Engineer: The target is a putative phosphoglycerate mutase from Alphaproteobacteria, with this sequence: MRLILMRHGETAWNAEQRLQGQDNSLLSERGVAQVKRFRPYVKALQPARIIASDLGRTRQTVALIGHPDAPSDKRFRELDMGAWTGRRKPDLIAEQPEDYTAWRAGTFTPDRSETWLAFRARVAEGVRDWMARTEGDLLVVAHGGVIRAVCHEFLDLPPSRVVPVTPGTATILHFPGRDGRAAQLEGYNIGAVAPDVSVAD

The starting minibinder is: RIVKLRVPKYADNPDVKEDIEFDADDAESIAKVFNYFLGRSNKKATLKILSSLTDDELKKFALVDIKEYYEERLQ

In silico complex, binder last:
């Protein structure tokens, strides 16, 4: 089966380079266009099940691909970024560059943030649970951190070794069965014309 | 423009209502109420919030298409 992970469309805070975590902003006009452009690709993939996180930006995204009634699961929420929530990426890089690099690698935890380990664990639990209940391909509309946590858990590909996930793109893992074992990366940032590494996660 | 609405409090019991308000000129104010009901799968409250916005406000906040999809699913 394929696990298909779609990052939500660009939000206002993405455009402002602000870290969102579990706070929300609306999709931008560009974010809506990204998702609408990707919708035919989602339709062509023909997933047997579509789910999303319960955060507003993923709910907006899943509605725009034609599935406003898709189930929610809070295990797919973005990393709770604690004290870094709402901070601008350029400001963090300027003020705390070593901490920012370690945070991207999953080895630094801001005050009141989830640890990378705890975040990765809850995402993995959600993936295994839904995969076991799905006959066919599973689409999860989620967040950049979630996609990187899945790559870390199921492919042993640490977050320091991937570029940022582009909004409105898909990442696809192939599993030989439904038990979450022996995953292979089929694609990363599918649907991007060029990666936009300036977009805040 | 302050919007005041009476909406279903719960997705599974539309008879229980609550009063909400938000600033229709403020994207973060809209996002707060919209995300609260969206995250709880409260489609009727979500559509009522979207229906309280003018065409200009829906365009300004890129909500036109989402409103259309919710209208289609709640018929």
């Amino acid at each position: 089966m394929r696990l298909i992970l779609m990052r939500h469309g660009e939000t206002a805070w993405n455009a402002e380079q602000r870290l969102q975590g579990q706070d929300n902003s609306l999709l931008s006009e560009r974010g809506v266009a990204q998702v609408k452009r990707f919708r035919p690709y989602v339709k062509a993939l023909q997933p047997a099940r579509i789910i999303a996180s319960d955060l507003g930006r993923t709910r907006q995204t899943v509605a725009l691909i034609g599935h406003p009634d898709a189930p929610s699961d809070k295990r797919f929420r973005e990393l709770d970024m604690g004290a870094w929530t709402g901070r601008r990426k350029p400001d963090l890089i300027a003020e705390q560059p070593e901490d920012y690099t370690a945070w991207r690698a999953g080895t630094f935890t801001p005050d009141r943030s989830e640890t990378w380990l705890a975040f990765r664990a809850r995402v993995a639990e959600g993936v295994r649970d839904w995969m076991a209940r799905t006959e066919g391909d599973l689409l999860v509309v989620a967040h950049g951190g979630v996609i990187r946590a899945v790559c870390h858990e199921f492919l042993d590909l640490p977050p320091s070794r991937v570029v940022p996930v582009t909004p409105g793109t898909a990442t696809i893992l192939h599993f030989p069965g439904r038990d979450g074992r022996a995953a292979q990366l089929e694609g990363y940032n599918i649907g991007a014309v060029a990666p936009d590494v300036s977009v805040a996660d | 423009r302050i919007v005041k609405l009476r909406v279903p409090k719960y997705a599974d019991n539309p008879d229980v209502k609550e009063d909400i308000e938000f600033d229709a000129d403020d994207a973060e104010s809209i996002a707060k109420v919209f995300n609260y009901f969206l995250g709880r799968s409260n489609k009727k409250a979500t559509l009522k919030i979207l229906s309280s916005l003018t065409d200009d406000e829906l365009k300004k906040f890129a909500l036109v298409d989402i409103k259309e999809y919710y209208e289609e699913r709640l018929q």

Analyst: All structures and binding changes discussed here are computed predictions, not measurements.

Engineer: What does the binder substitution F34L do to binding?

Analyst: It greatly enhances predicted binding. In helix 1, F34 rests against the target's L26 and Q60, whereas the smaller leucine only grazes L26. Meanwhile, the binder's N35 gains a hydrogen bond to Q60, so removing the ring may give these polar side chains room to meet. This mutant becomes the reference, the design that further substitutions build on and are compared with.

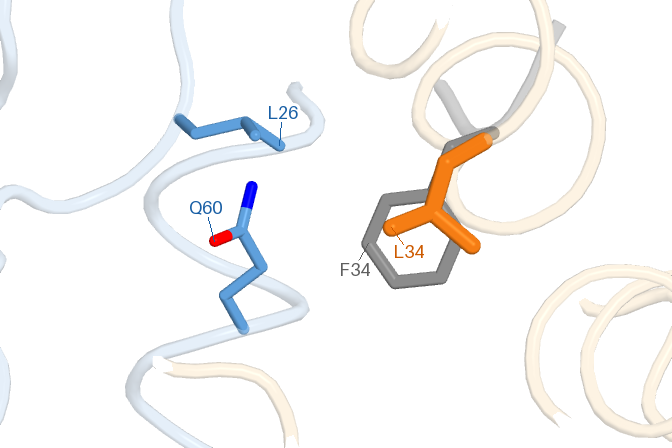
F34L is shown with the old side chain in gray, the new one in orange, and target residues L26 and Q60 in blue. In every panel, a dashed line is a polar contact in that particular model; the description keeps to bonds found in a majority of the models.

Engineer: Does N35Q strengthen the binder's hold on the target?

Analyst: No, predicted binding gets much weaker. Like asparagine, glutamine at this helix 1 position sits against the target's N24 and G56, but the hydrogen bond to Q60 is lost. The binder's I66 also shifts from target L64 to A63. The extra methylene probably puts the amide out of register with Q60. N35 stays.

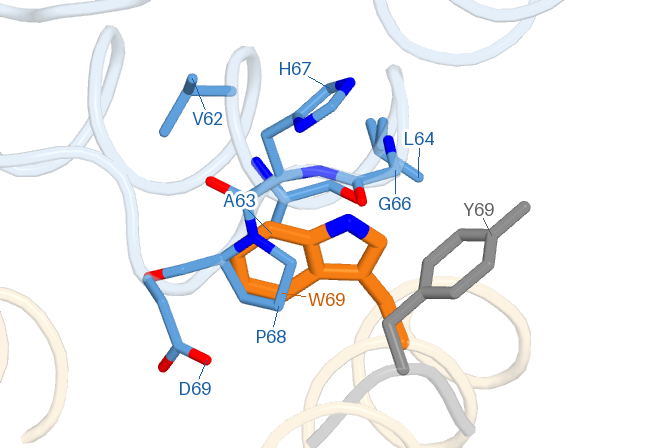
Y69W is laid onto the earlier design's pose, near target residues A63, L64, P68 and D69.

Engineer: Going back to the Y69W mutant, which precedes N35Q in the series, is it expected to enhance or reduce affinity?

Analyst: It is expected to reduce it sharply. Y69, in helix 4, hydrogen-bonds to the target's R39 and lies against R39, A63 and L64. With tryptophan, no reliable bound arrangement emerges. The larger ring may be too bulky for this patch, and the reference remains F34L alone.

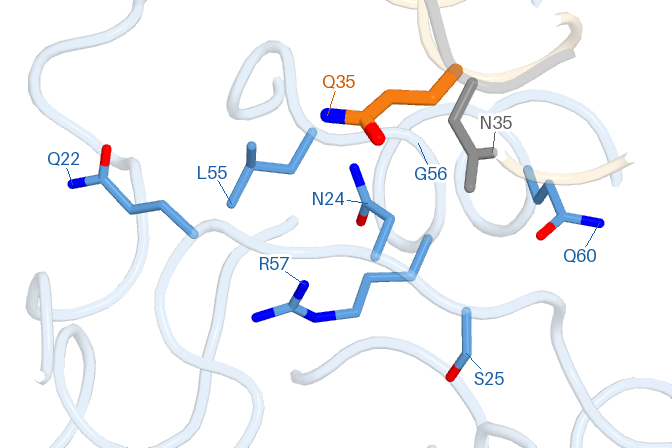
N35Q is shown with target residues N24, G56 and Q60.

Engineer: Could A31R boost affinity?

Analyst: No, it is predicted to cut binding severely. A31, in helix 1, nestles against the target's loop residues S25 and L26, and the arginine mutant cannot be placed on the target with confidence. A spot that suits a methyl group probably has no room for a long, charged side chain. Alanine is kept.

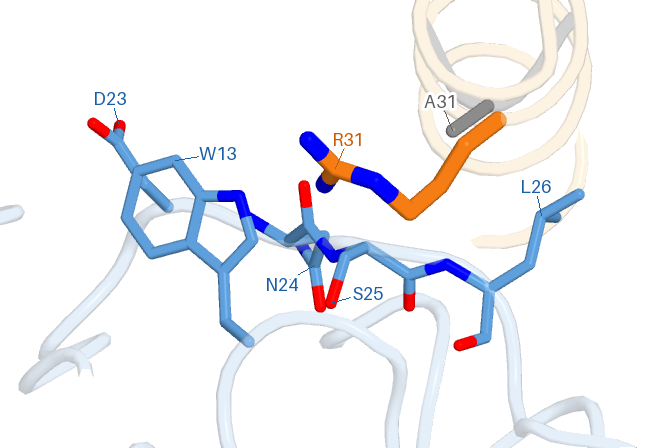
A31R is laid onto the earlier design's pose, near target residues W13, N24, S25 and L26.

Engineer: Does I66R represent an improvement?

Analyst: No, a large predicted regression. I66, in helix 4, touches Q60 and L64 on a target helix. Arginine leaves the complex without a dependable structure, plausibly because it brings a charge into a site that relies on nonpolar packing. The reference is unchanged.

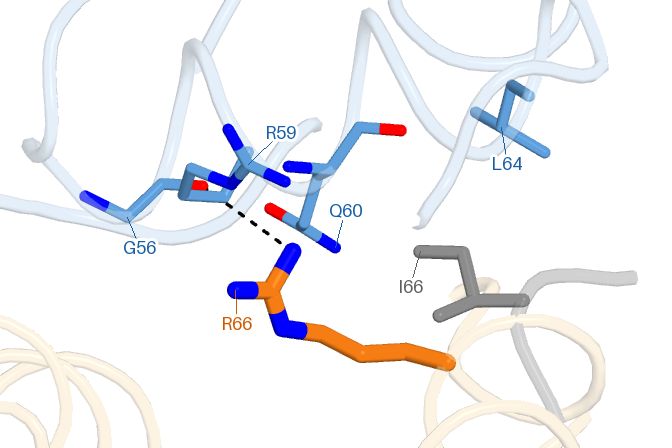
I66R is shown with target residues G56, R59, Q60 and L64.

Engineer: Summarise the effect of Y69K on binding.

Analyst: Greatly reduced binding is predicted. The tyrosine's contacts with target R39, A63 and L64 give way to an uncertain placement of the binder. Lysine would bring a positive charge near R39, so repulsion is a possible cause. The substitution is dropped.

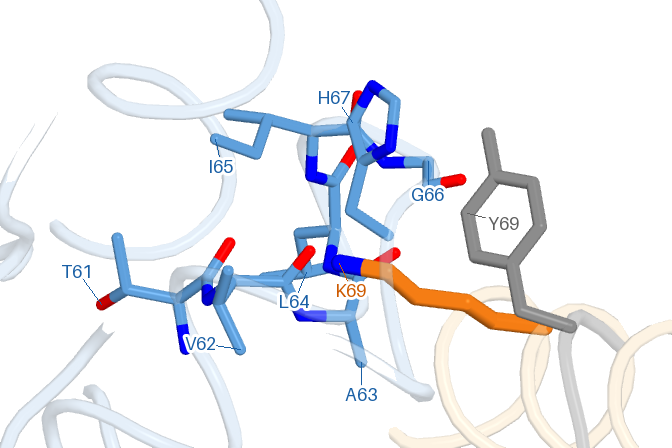
Y69K is laid onto the earlier design's pose, near target residues A63, L64 and H67.

Engineer: Does E28V tighten the binder's grip?

Analyst: No, modelled binding gets far weaker. E28, in helix 1, forms a salt bridge with the target's R18. Valine is short and uncharged, and the mutant has no well-defined binding mode. That suggests the charge pair helps anchor this helix, and E28 is retained.

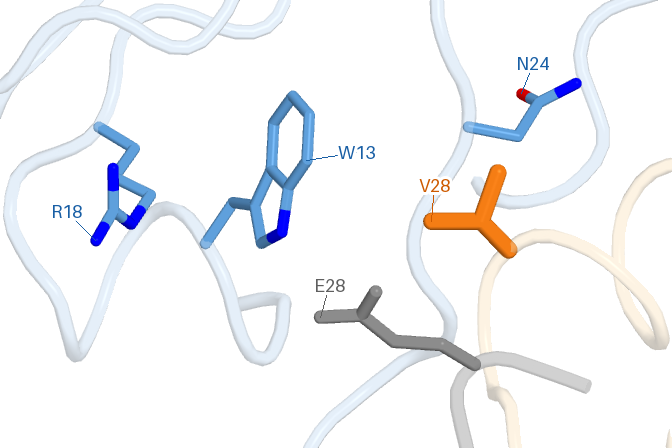
E28V is shown with target residues W13, R18 and N24.

Engineer: Is Y70T expected to raise or lower affinity?

Analyst: It is expected to lower it greatly. Y70, in helix 4, leans on the target's P68, a favorable kind of pairing between an aromatic ring and proline. With threonine, the binder's position becomes unclear, perhaps because the short side chain cannot reach that loop. The reference keeps Y70.

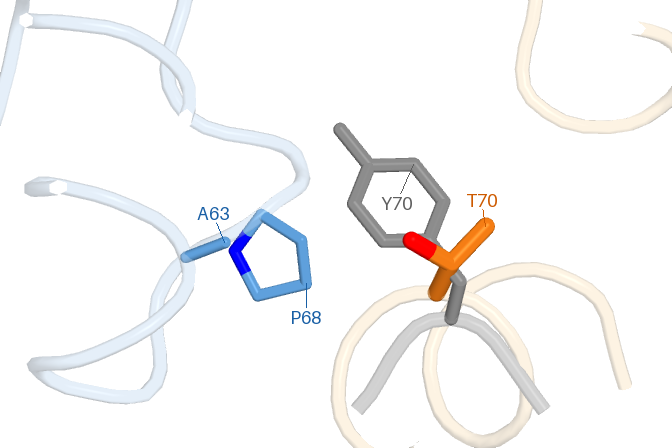
Y70T is laid onto the earlier design's pose, near target residues A63 and P68.

Engineer: Could I66L boost binding?

Analyst: Yes, it is predicted to. Leucine meets the same target residues as isoleucine, Q60 and L64, so the contacts alone do not explain the gain. It keeps the size and nonpolar character while moving the branch away from the backbone, which may suit helix 4 or the local packing better. The reference now carries F34L and I66L.

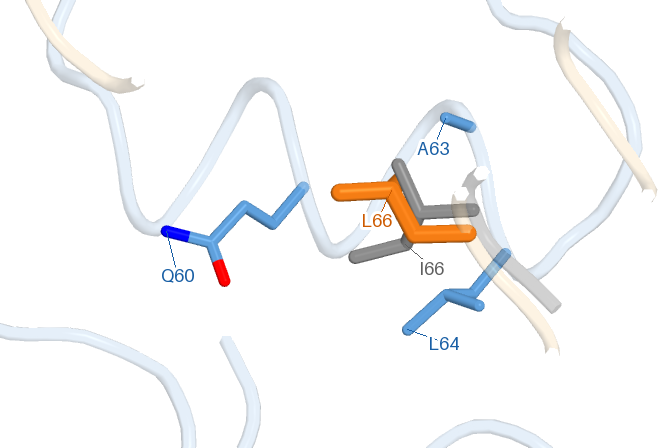
I66L is shown with target residues Q60, A63 and L64.

Engineer: Is the Y70F mutant an improvement?

Analyst: No, a predicted regression. In the current reference, Y70 lies against the target's A63 and P68, and phenylalanine does the same. The missing hydroxyl seems to matter, although no specific contact accounts for it. Tyrosine stays.

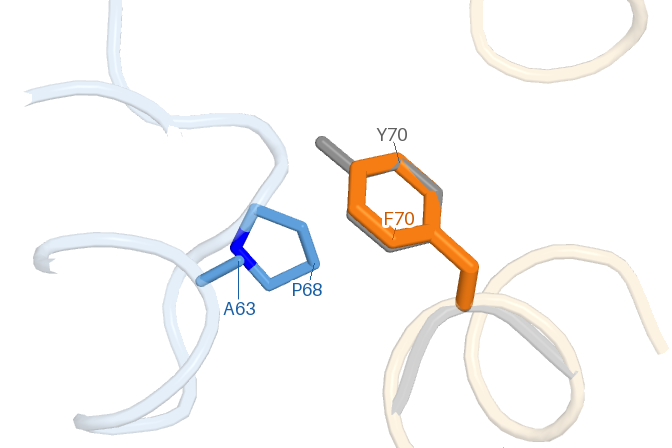
Y70F is shown with target residues A63 and P68.

Engineer: What is the binding consequence of G39K?

Analyst: Much reduced binding, by prediction. G39, in helix 1, only brushes the target's D54, R59 and S72. Lysine reaches D54 but puts its positive charge close to the target's R77, and the binder's N35 loses its hydrogen bond to target Q60. Repulsion and the lost bond probably outweigh the added contact, so the substitution is not kept.

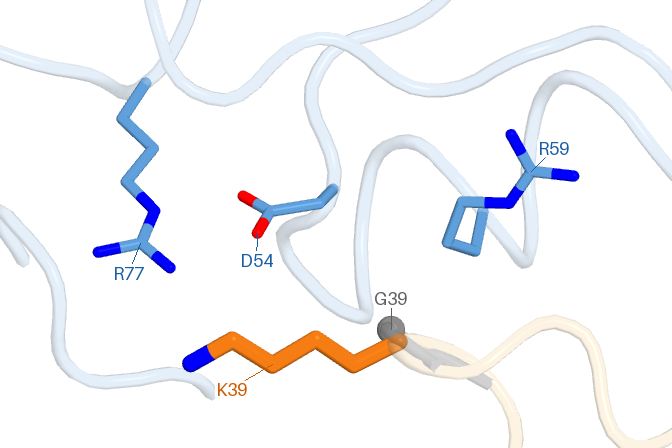
G39K is shown with target residues D54, R59 and R77.

Engineer: Does A62D strengthen the interaction?

Analyst: No, computed binding weakens drastically. A62 sits in the binder loop just before helix 4, against the target's E29. The aspartate mutant yields no trustworthy complex. Placing a carboxylate beside that glutamate likely causes repulsion, and the added bulk may also hurt. A62 remains.

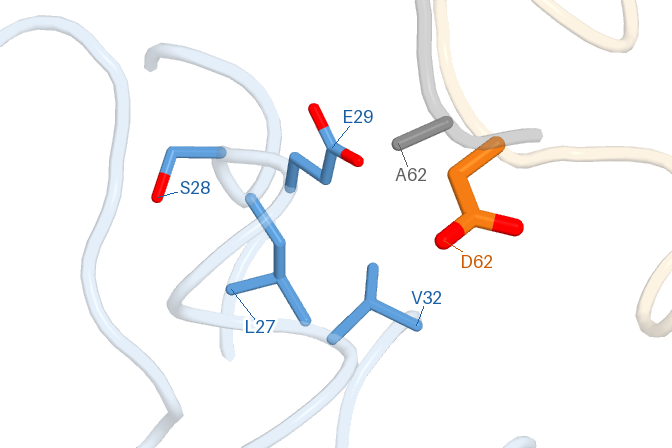
A62D is shown with target residues L27, S28, E29 and V32.

Engineer: Is G39S expected to be affinity-enhancing or affinity-reducing?

Analyst: It is expected to be neither. Where glycine makes only glancing contact, serine forms a hydrogen bond to the backbone of the target's D54. That bond may merely repay the cost of taking water away from the polar groups. The reference keeps glycine.

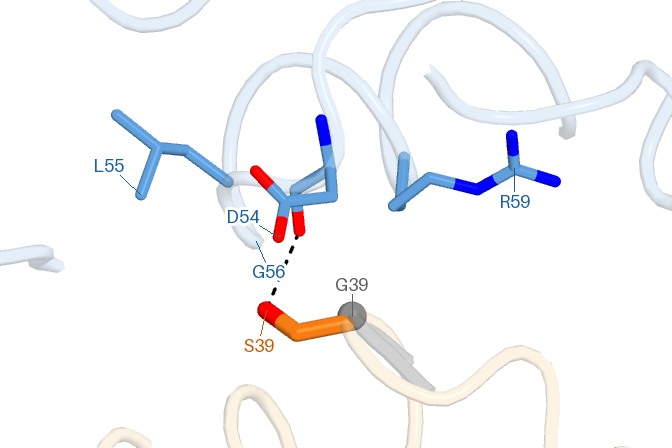
G39S is shown with target residues D54, L55, G56 and R59.

Engineer: Could Y69V increase affinity for the target?

Analyst: Yes, a large increase is predicted. In the reference, Y69 hydrogen-bonds to the target's R39 and touches R39 and L64. Valine gives those up and settles against the target's A63 and P68. Given the results with tryptophan and lysine, a compact nonpolar side chain may let helix 4 seat better, even at the cost of a hydrogen bond. Y69V joins F34L and I66L in the reference.

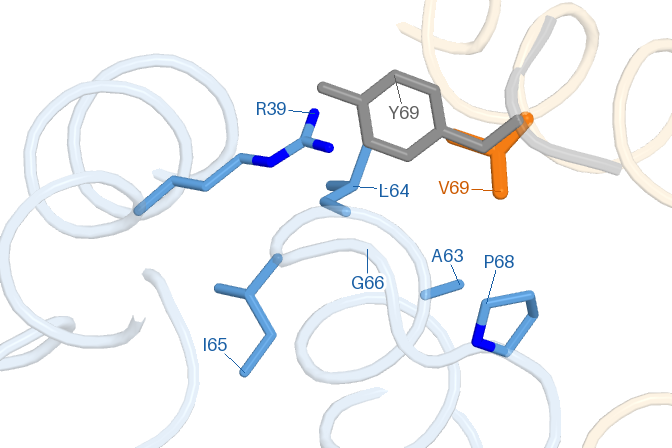
Y69V is shown with target residues R39, A63, L64 and P68.

Engineer: Does Y70V improve on that?

Analyst: No, it is a large predicted regression. Y70 covers the target's A63 and P68, while valine makes no lasting contact with the target. As with threonine, the side chain is probably too short, so what suits binder position 69 does not transfer to its neighbor. Y70 is retained.

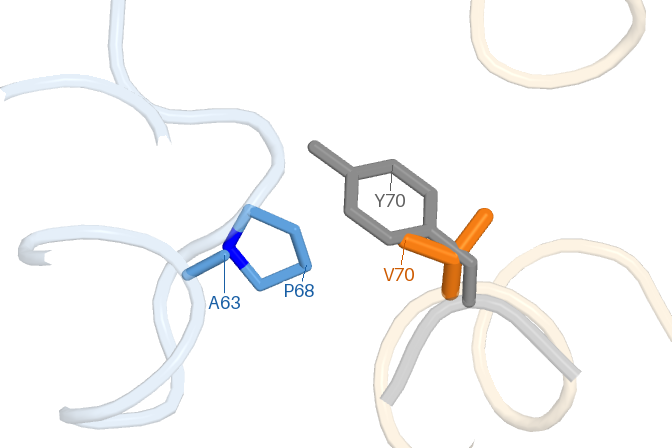
Y70V is shown with target residues A63 and P68.

Engineer: Sum up what L66V does to binding.

Analyst: It strongly reduces predicted binding. L66 rests on the target's Q60, whereas valine touches L64 instead. Both leucine and isoleucine reach Q60, which suggests that this position needs a nonpolar side chain long enough to do so. L66 stays.

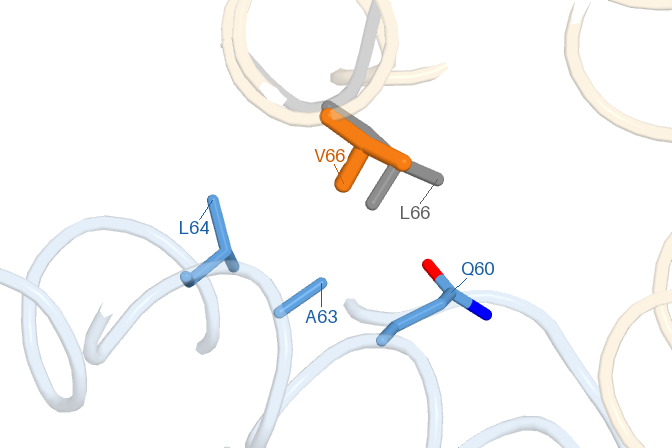
L66V is shown with target residues Q60, A63 and L64.

Engineer: Which design comes out best overall?

Analyst: The mutant combining F34L, I66L and Y69V, which has a confidently modelled interface and is predicted to bind far better than the starting design. Its sequence is: RIVKLRVPKYADNPDVKEDIEFDADDAESIAKVLNYFLGRSNKKATLKILSSLTDDELKKFALVDLKEVYEERLQ

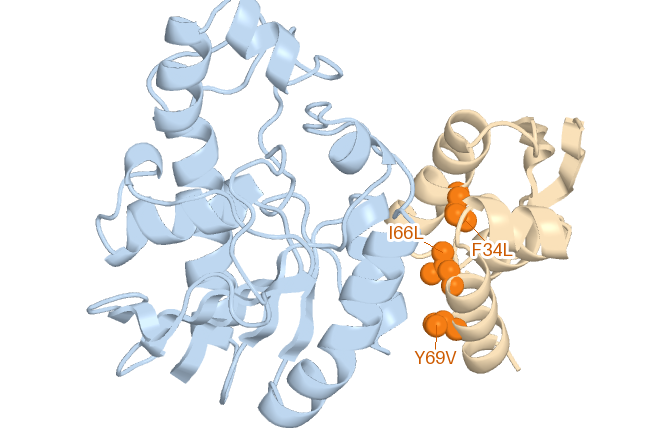
The whole final complex is shown with the target in pale blue, the binder in pale orange, and the side chains that differ from the start as orange spheres.

Engineer: What does this target want from a binder?

Analyst: The predictions favor an interface carried mainly by binder helices 1 and 4. On helix 1, they favor an acidic E28 that pairs with target R18 and hydrogen-bonds to W13, a small A31 against target S25 and L26, and N35 at just the length to hydrogen-bond to target Q60. Leucine is preferred to phenylalanine at binder position 34, and either glycine or serine suits position 39.

In and around helix 4, they favor a small, uncharged A62 beside target E29, leucine at 66 against target Q60, and a compact V69 with a full tyrosine at 70 over target A63 and P68. The modelled complex also has binder L38 against target R59 and Q60, binder L63 against target L26, and salt bridges from binder D65 to target K36 and from binder K43 and R73 to target D69, though no mutant tests these.

The predictions disfavor like charges near target E29 or R77, arginine at binder positions 31 or 66, and tryptophan or lysine at 69. They also argue against replacing the binder's E28 with valine, lengthening N35, or trimming the side chains at 66 and 70.